User: The target is a bacterial nucleotidyltransferase.

Target sequence: MRLFRQRKGMGLVMSQDIRWQQRLSNYEKALLQLTDAVDLSQQRELSNLEKQGLIQAFEFTHELAWNTLKNFLEYKGQSELYGSRDTTRKAFELGLVEDGDSWMQMIQNRNRSSHTYNQKVMQEIIEAIITDYCKQFISLAAKLNTMKNG

Starting minibinder: MEELIEGIIEHLESAKFSALRLRGLIEKAENGSGDEDDRAFKEFYARRIATSLREIVELLEEILRKIREGQ

Structure prediction before any mutation:
């Protein structure tokens, strides 16, 4: 009955915690695929299929990032988080993301990437992923991991 | 017209990538290597295929409309 708790509240905290930490685990796996694709792009020119892979890795990593943020913030008692924009704004207000402009640009480019067939737009998105967004995702993962151990 | 056809090709490439990733995840599960985290990945790639196919259908409908109207 007493769930392996070492302290009165500890078991309860772990069962309520698990959702955002499971999402963080998925986020880290997606981020690994993205960093692998970014690393490859710096060694050689990507094929068209590999460029689609880089873009989809970005799309998925961003989806997991803001969903992880949403779950974390809800765990901390925040409400009124419905989508990526309001979640991102709250994360910036609380210092979880440091470059609000880059994160808002990510939202715009995430929306463009699945609905555009313009090669120039696709190359702009790829360049932004390689030079900016990937490091933003790494920074967030590091930040959230420090809070997991708190 | 050419732009519309190029758009269809791009969305097909995107759907192809998503399908290859989804197939790999299914193979992983069949070999007993899958875990619960893979469900989110499978769901994403399935959704992304559907998005690409919808875009393709819309572009094809636009091409057909132009053929029927402008001749």

All structures and binding effects here are a prediction model's best guesses, not measurements.

In the first trial, does F41Q make the binder–target association less stable?

Reply: Yes, the predicted association becomes far less stable, and the binder has no reliable placement. Phe41, on the binder's second helix, lies against the target's Lys29, Ala30 and Phe60. Glutamine is smaller and polar, so it probably leaves this largely nonpolar patch poorly covered in the starting design.

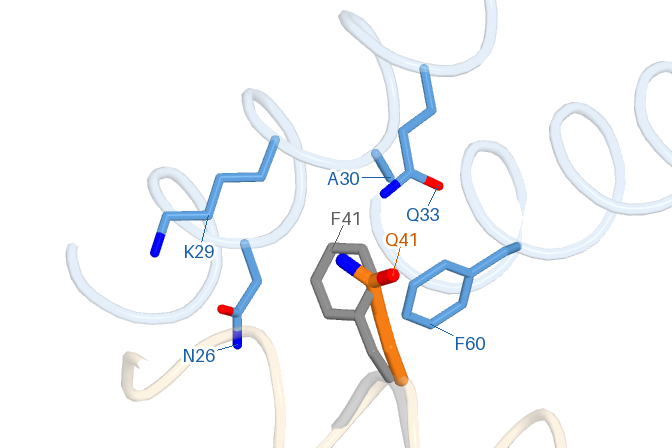
F41Q overlaid on the parent pose near target Lys29, Ala30 and Phe60, with the old side chain gray, the new one orange and target residues blue. Here and below, any dashes link polar atoms that lie close in one sampled model; the text counts only contacts that most of the models share.

User: Would A40H+E55L strengthen how the binder grips the target?

Reply: No, the modelled grip weakens greatly, leaving the pose uncertain. On the second helix, Ala40 grazes the target's Asn26 and Phe60, while Glu55 hydrogen-bonds to target His115. Histidine may crowd the first site, and leucine cannot supply that hydrogen bond. Either could be responsible.

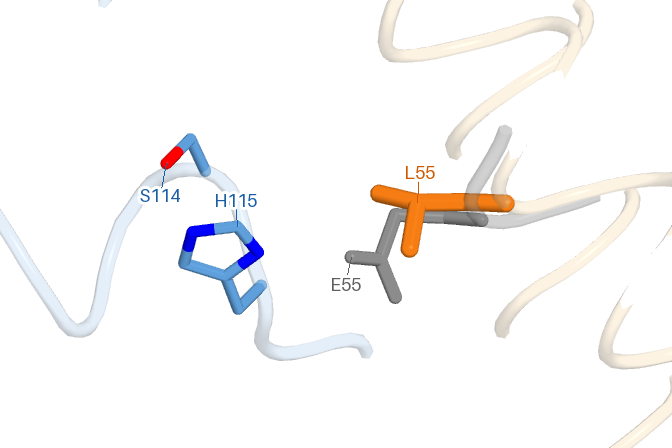
E55L overlaid on the parent pose beside target Ser114 and His115.

User: Does the R48H variant hold on to the target more tightly?

Reply: Seemingly not; its predicted grip loosens sharply, and no dependable pose emerges. Arg48 reaches from the second helix to the target's Gln56 and Ser114 and forms a salt bridge with target Glu59. Histidine is shorter and mostly uncharged, so it likely cannot maintain that pairing.

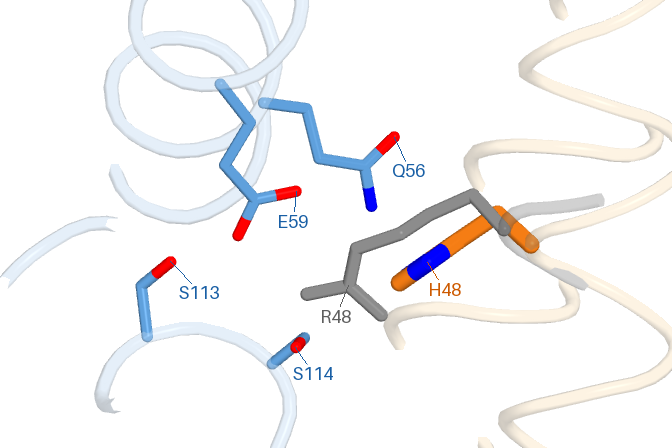
R48H overlaid on the parent pose among target Gln56, Glu59, Ser113 and Ser114.

User: Does L59M make the association less stable?

Reply: No, computed stability is about the same. Leu59, on the second helix, rests against the target's Tyr117, and methionine does likewise. Either hydrophobic side chain appears adequate against this ring. The parent sequence stays unchanged.

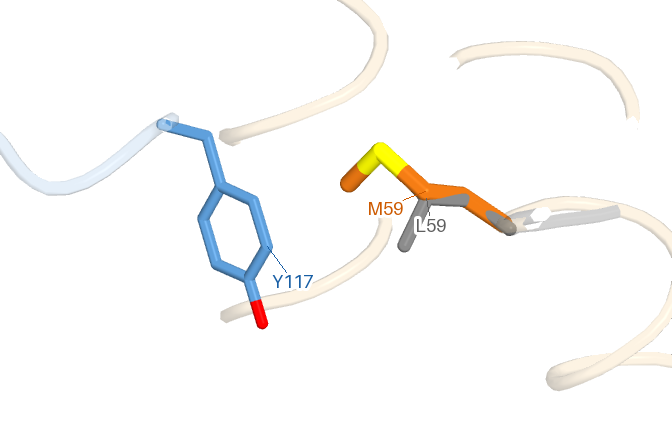
L59M next to target Tyr117.

User: Would S18Q strengthen the grip?

Reply: No, it is predicted to weaken it severely, with the binder's position left unresolved. Ser18, on the first helix, hydrogen-bonds to the target's Gln56. Glutamine can form hydrogen bonds too, but its longer side chain may not fit a gap that suits serine.

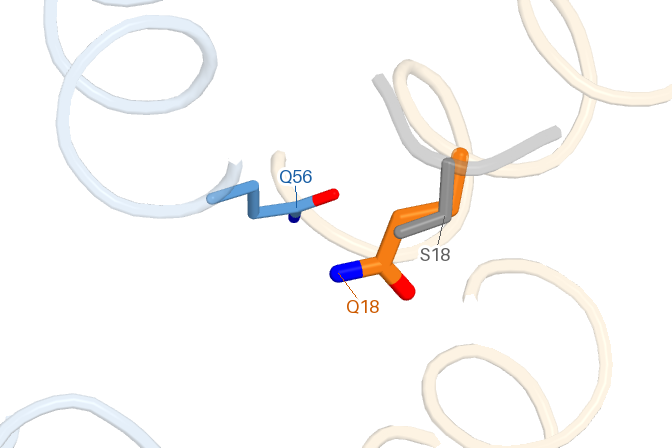
S18Q overlaid on the parent pose beside target Gln56.

User: Does the A40G+F41L variant hold on more tightly?

Reply: Seemingly not; the modelled hold is much looser, and the pose is unreliable. Glycine removes the methyl group near the target's Asn26 and Phe60 and tends to destabilize helices. Leucine stays hydrophobic but lacks the broad ring that covers target Lys29, Ala30 and Phe60. Their separate effects are unknown.

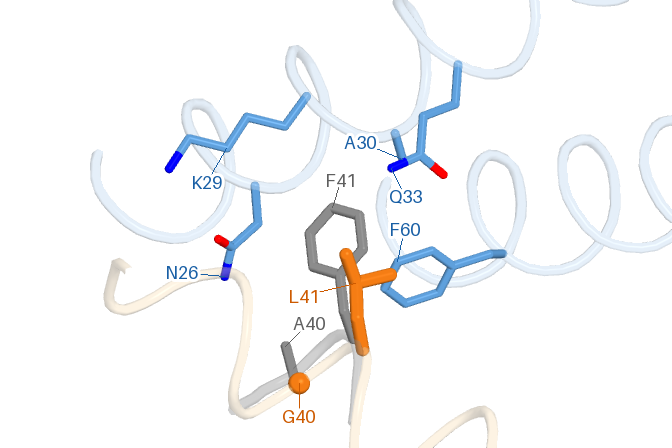
A40G+F41L overlaid on the parent pose near target Asn26, Lys29, Ala30 and Phe60.

User: Does E3K make the association less stable?

Reply: Yes, the predicted association becomes less stable, with no trustworthy placement. Glu3, near the start of the first helix, only brushes the target's Tyr117, so the contacts do not explain this. One possibility is that a helix's N-terminal end prefers negative charge.

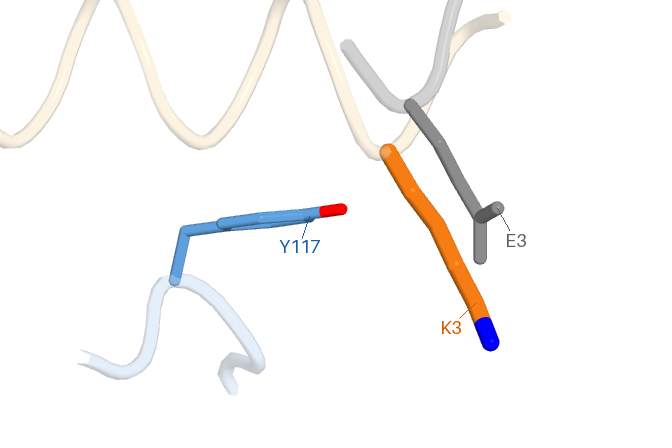
E3K overlaid on the parent pose near target Tyr117.

User: Would F41Q+Y45S strengthen the grip?

Reply: No, the computed grip is far weaker, and the pose is in doubt. Besides losing Phe41, the second helix loses Tyr45, which lightly touches the target's Gln33 and Gln56. F41Q alone already causes a large drop in this parent, so serine offers no evident rescue.

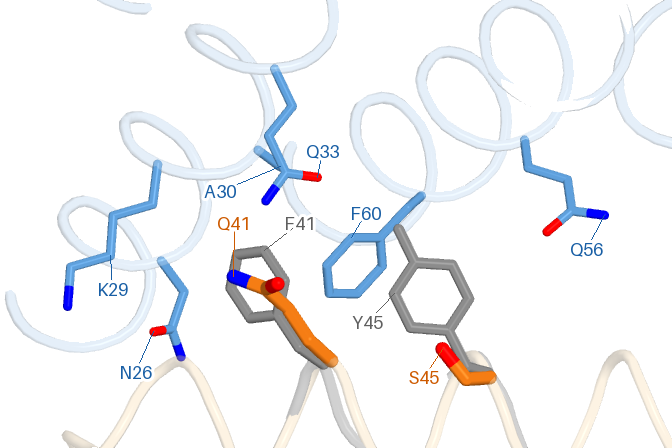
F41Q+Y45S overlaid on the parent pose near target Lys29, Ala30, Gln33, Gln56 and Phe60.

User: Does the D37F variant hold on more tightly?

Reply: Seemingly yes, according to the prediction. Asp37, early in the second helix, hydrogen-bonds to the target's Ser25 and forms a salt bridge with its Lys29. Phenylalanine gives up both, but still touches target Asn26 and Lys29 and extends to Ala30 and Phe60. Burying that surface probably outweighs the lost polar bonds.

The binder's Phe41 meanwhile loses contact with Lys29 and Ala30. D37F enters the parent sequence.

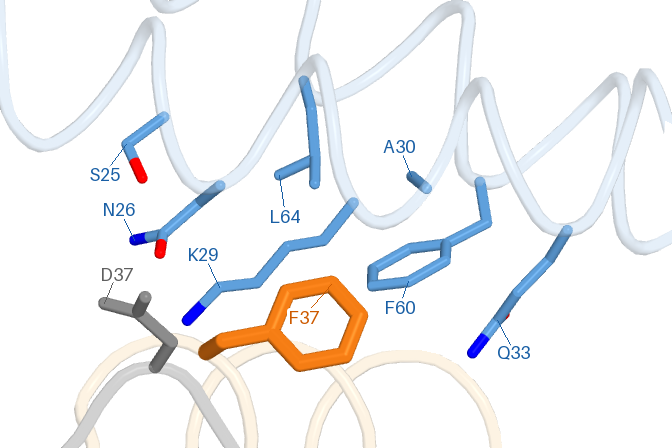
D37F among target Ser25, Asn26, Lys29, Ala30 and Phe60.

User: Does R48Q make the association less stable?

Reply: Yes, far less stable in the model, which cannot settle on a pose. In this parent, Arg48 pairs with the target's Glu59 and also hydrogen-bonds to the backbone of target Ser113. Glutamine is polar but neutral and shorter. Together with the histidine result, this suggests that the site needs arginine's charge, its reach or both.

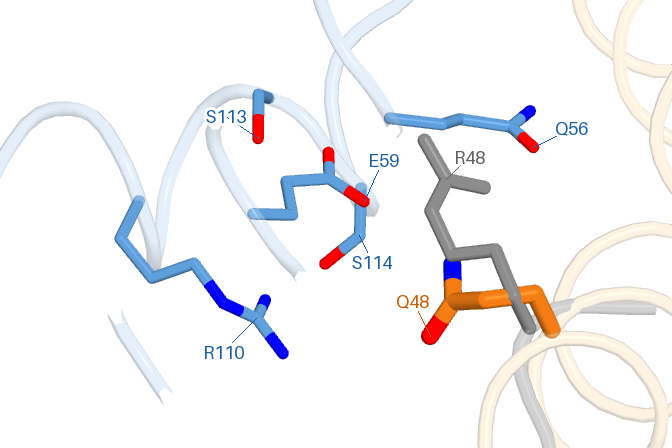
R48Q overlaid on the parent pose near target Gln56, Glu59, Ser113 and Ser114.

User: Would E10L+F17Y strengthen the grip?

Reply: Yes, it strengthens predicted binding. Both positions are on the first helix. Glu10 hydrogen-bonds to the target's Gln52 and Gln119, whereas leucine makes nonpolar contact with target Tyr117, Asn118 and Gln119. Tyr17 keeps the old phenylalanine's contacts with target Leu49, Gly53 and Gln56.

Leucine may be easier to bury than a charged group, though neither replacement can be credited alone. Both join the parent sequence.

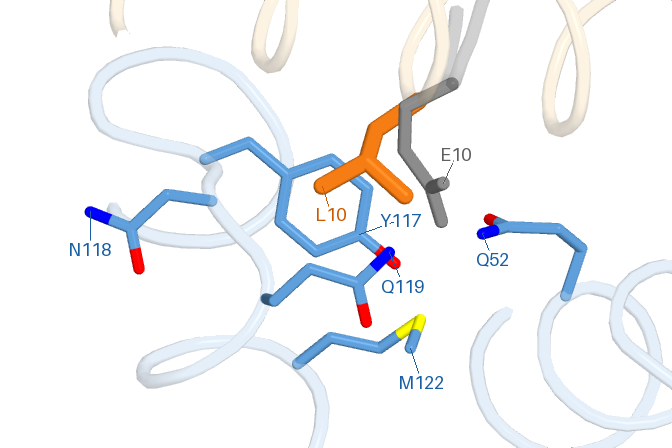
E10L near target Gln52, Tyr117, Asn118 and Gln119.

User: Does the E13W+S14A variant hold on more tightly?

Reply: Seemingly yes, the modelled hold tightens. On the first helix, Glu13 touches the target's Gln52, while tryptophan lies against target Asn48 and Leu49. Ala14 loses serine's side-chain hydrogen bond to target Gln56, but keeps the backbone one and sits against Gln52.

The large ring may shield Leu49, and alanine favors a helix, but their shares cannot be separated. Both are carried forward.

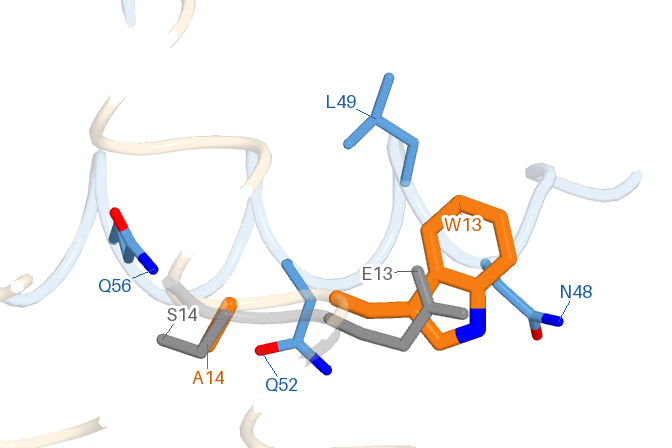
E13W+S14A beside target Asn48, Leu49, Gln52 and Gln56.

User: Does F44D+R54K make the association less stable?

Reply: Yes, it is predicted to be much less stable. Phe44, on the second helix, covers the target's Glu59 and Phe60. Aspartate keeps only the Phe60 contact and brings negative charge near Glu59. Binder position 54, on the same helix, makes no lasting target contact as arginine or lysine. That makes F44D the likelier cause, although this trial does not isolate it.

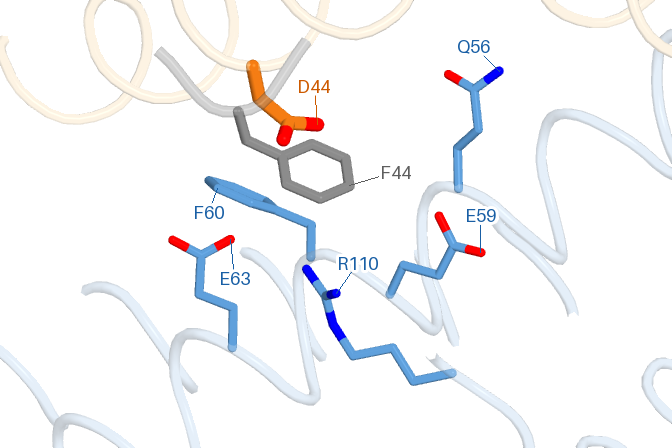
F44D near target Glu59, Phe60 and Glu63.

User: Would F44A strengthen the grip?

Reply: No, it weakens the predicted grip, though less than the previous pair does. Alanine still touches the target's Phe60 but no longer reaches Glu59, and the binder's Phe37 loses its own Phe60 contact. No charge is added here, so the ring's bulk itself appears to matter.

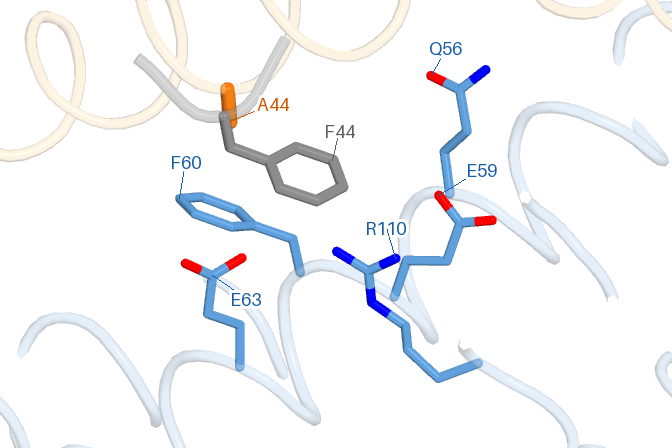
F44A near target Gln56, Glu59 and Phe60.

User: Does the E36L variant hold on more tightly?

Reply: Seemingly not; its computed grip stays similar. Glu36, at the start of the second helix, forms a salt bridge with the target's Arg23, while leucine finds no steady partner. That bridge apparently contributes little. The replacement is not kept.

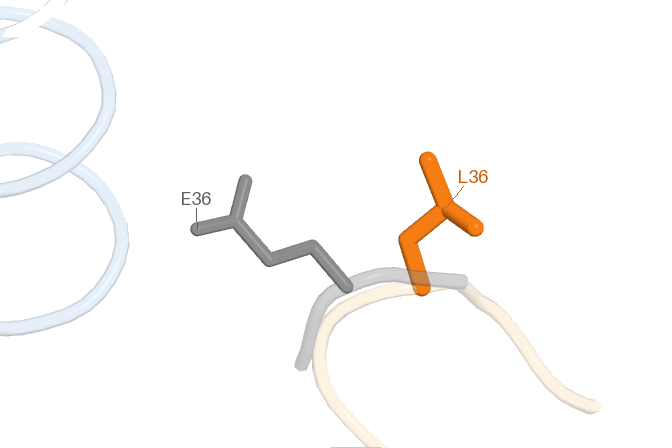
E36L with the old binder overlaid on the new pose and no target residue close enough to draw.

User: Does L20Q make the association less stable?

Reply: No, predicted stability is about the same. Leu20, on the first helix, leans on the target's Leu49, which glutamine only skims. The binder's Trp13 and Tyr17 also cover Leu49, perhaps making this contact dispensable. The parent sequence keeps leucine.

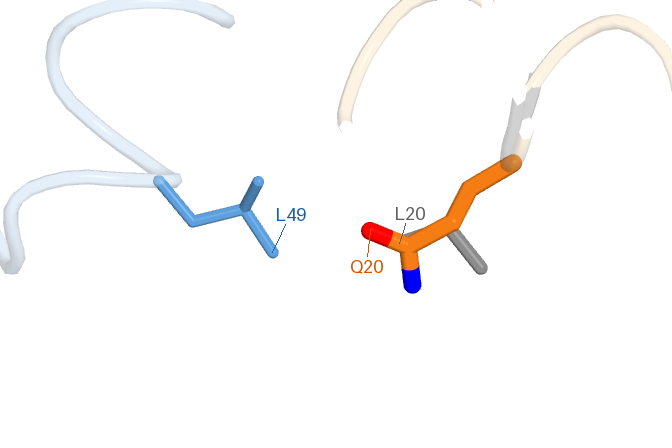
L20Q beside target Leu49.

User: Would F41Q strengthen the grip in the current parent sequence?

Reply: Yes, it strengthens predicted binding, reversing its effect on the starting design. Phe41 now has only the target's Phe60 as a steady contact. Glutamine keeps that contact and hydrogen-bonds to target Gln33, which loses its bond to the binder's Arg21. Binder Ala40 also settles against Phe60.

Phe37 has taken over the Lys29 and Ala30 patch, which plausibly frees position 41 for a polar role, although the other retained replacements could contribute. F41Q is kept.

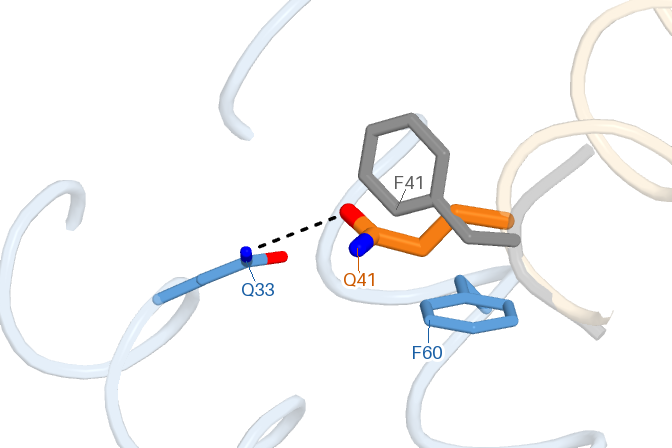
F41Q beside target Gln33 and Phe60.

User: Which design is best overall?

Reply: The one carrying E10L+E13W+S14A+F17Y+D37F+F41Q. It is predicted to bind far better than the start, and its interface is modelled with confidence.

Final sequence: MEELIEGIILHLWAAKYSALRLRGLIEKAENGSGDEFDRAQKEFYARRIATSLREIVELLEEILRKIREGQ

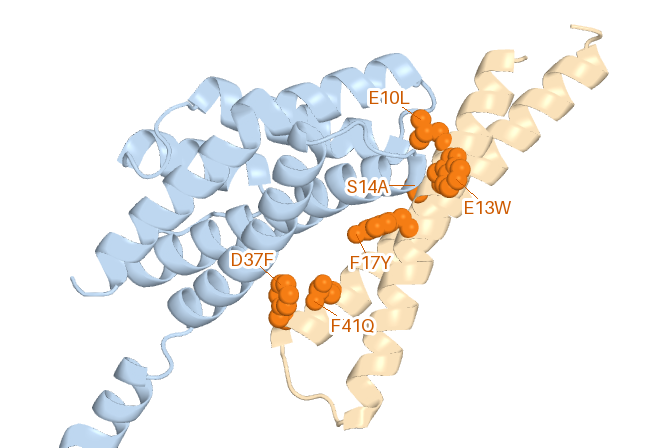
The final complex, with the target pale blue, the binder pale orange and side chains that differ from the start as orange spheres.

User: What does this target want from a binder?

Reply: On the binder's second helix, the predictions favor aromatic cover around the target's Phe60. Phe37 spans that residue and the Lys29 and Ala30 patch, while Phe44 covers it and Glu59. With that patch occupied, position 41 suits a glutamine bonding to target Gln33. Arg48 supplies a long, positive side chain for target Glu59, and leucine or methionine at 59 serves against target Tyr117.

On the first helix, they favor a small polar residue at 18 facing target Gln56. They also favor Leu10 with Tyr17, and Trp13 with Ala14, each assessed only as a pair. Trp13 and Tyr17 cover target Leu49, and Leu10 ends up against target Met122. Binder positions 20 and 36 appear more forgiving.

The predictions argue against shortening or neutralizing Arg48, enlarging Ser18, shrinking Phe44, putting lysine at position 3 and, less certainly, placing an acid near target Glu59. They also disfavor giving up Phe41 unless another side chain covers its patch, so a replacement needs judging in the sequence that surrounds it.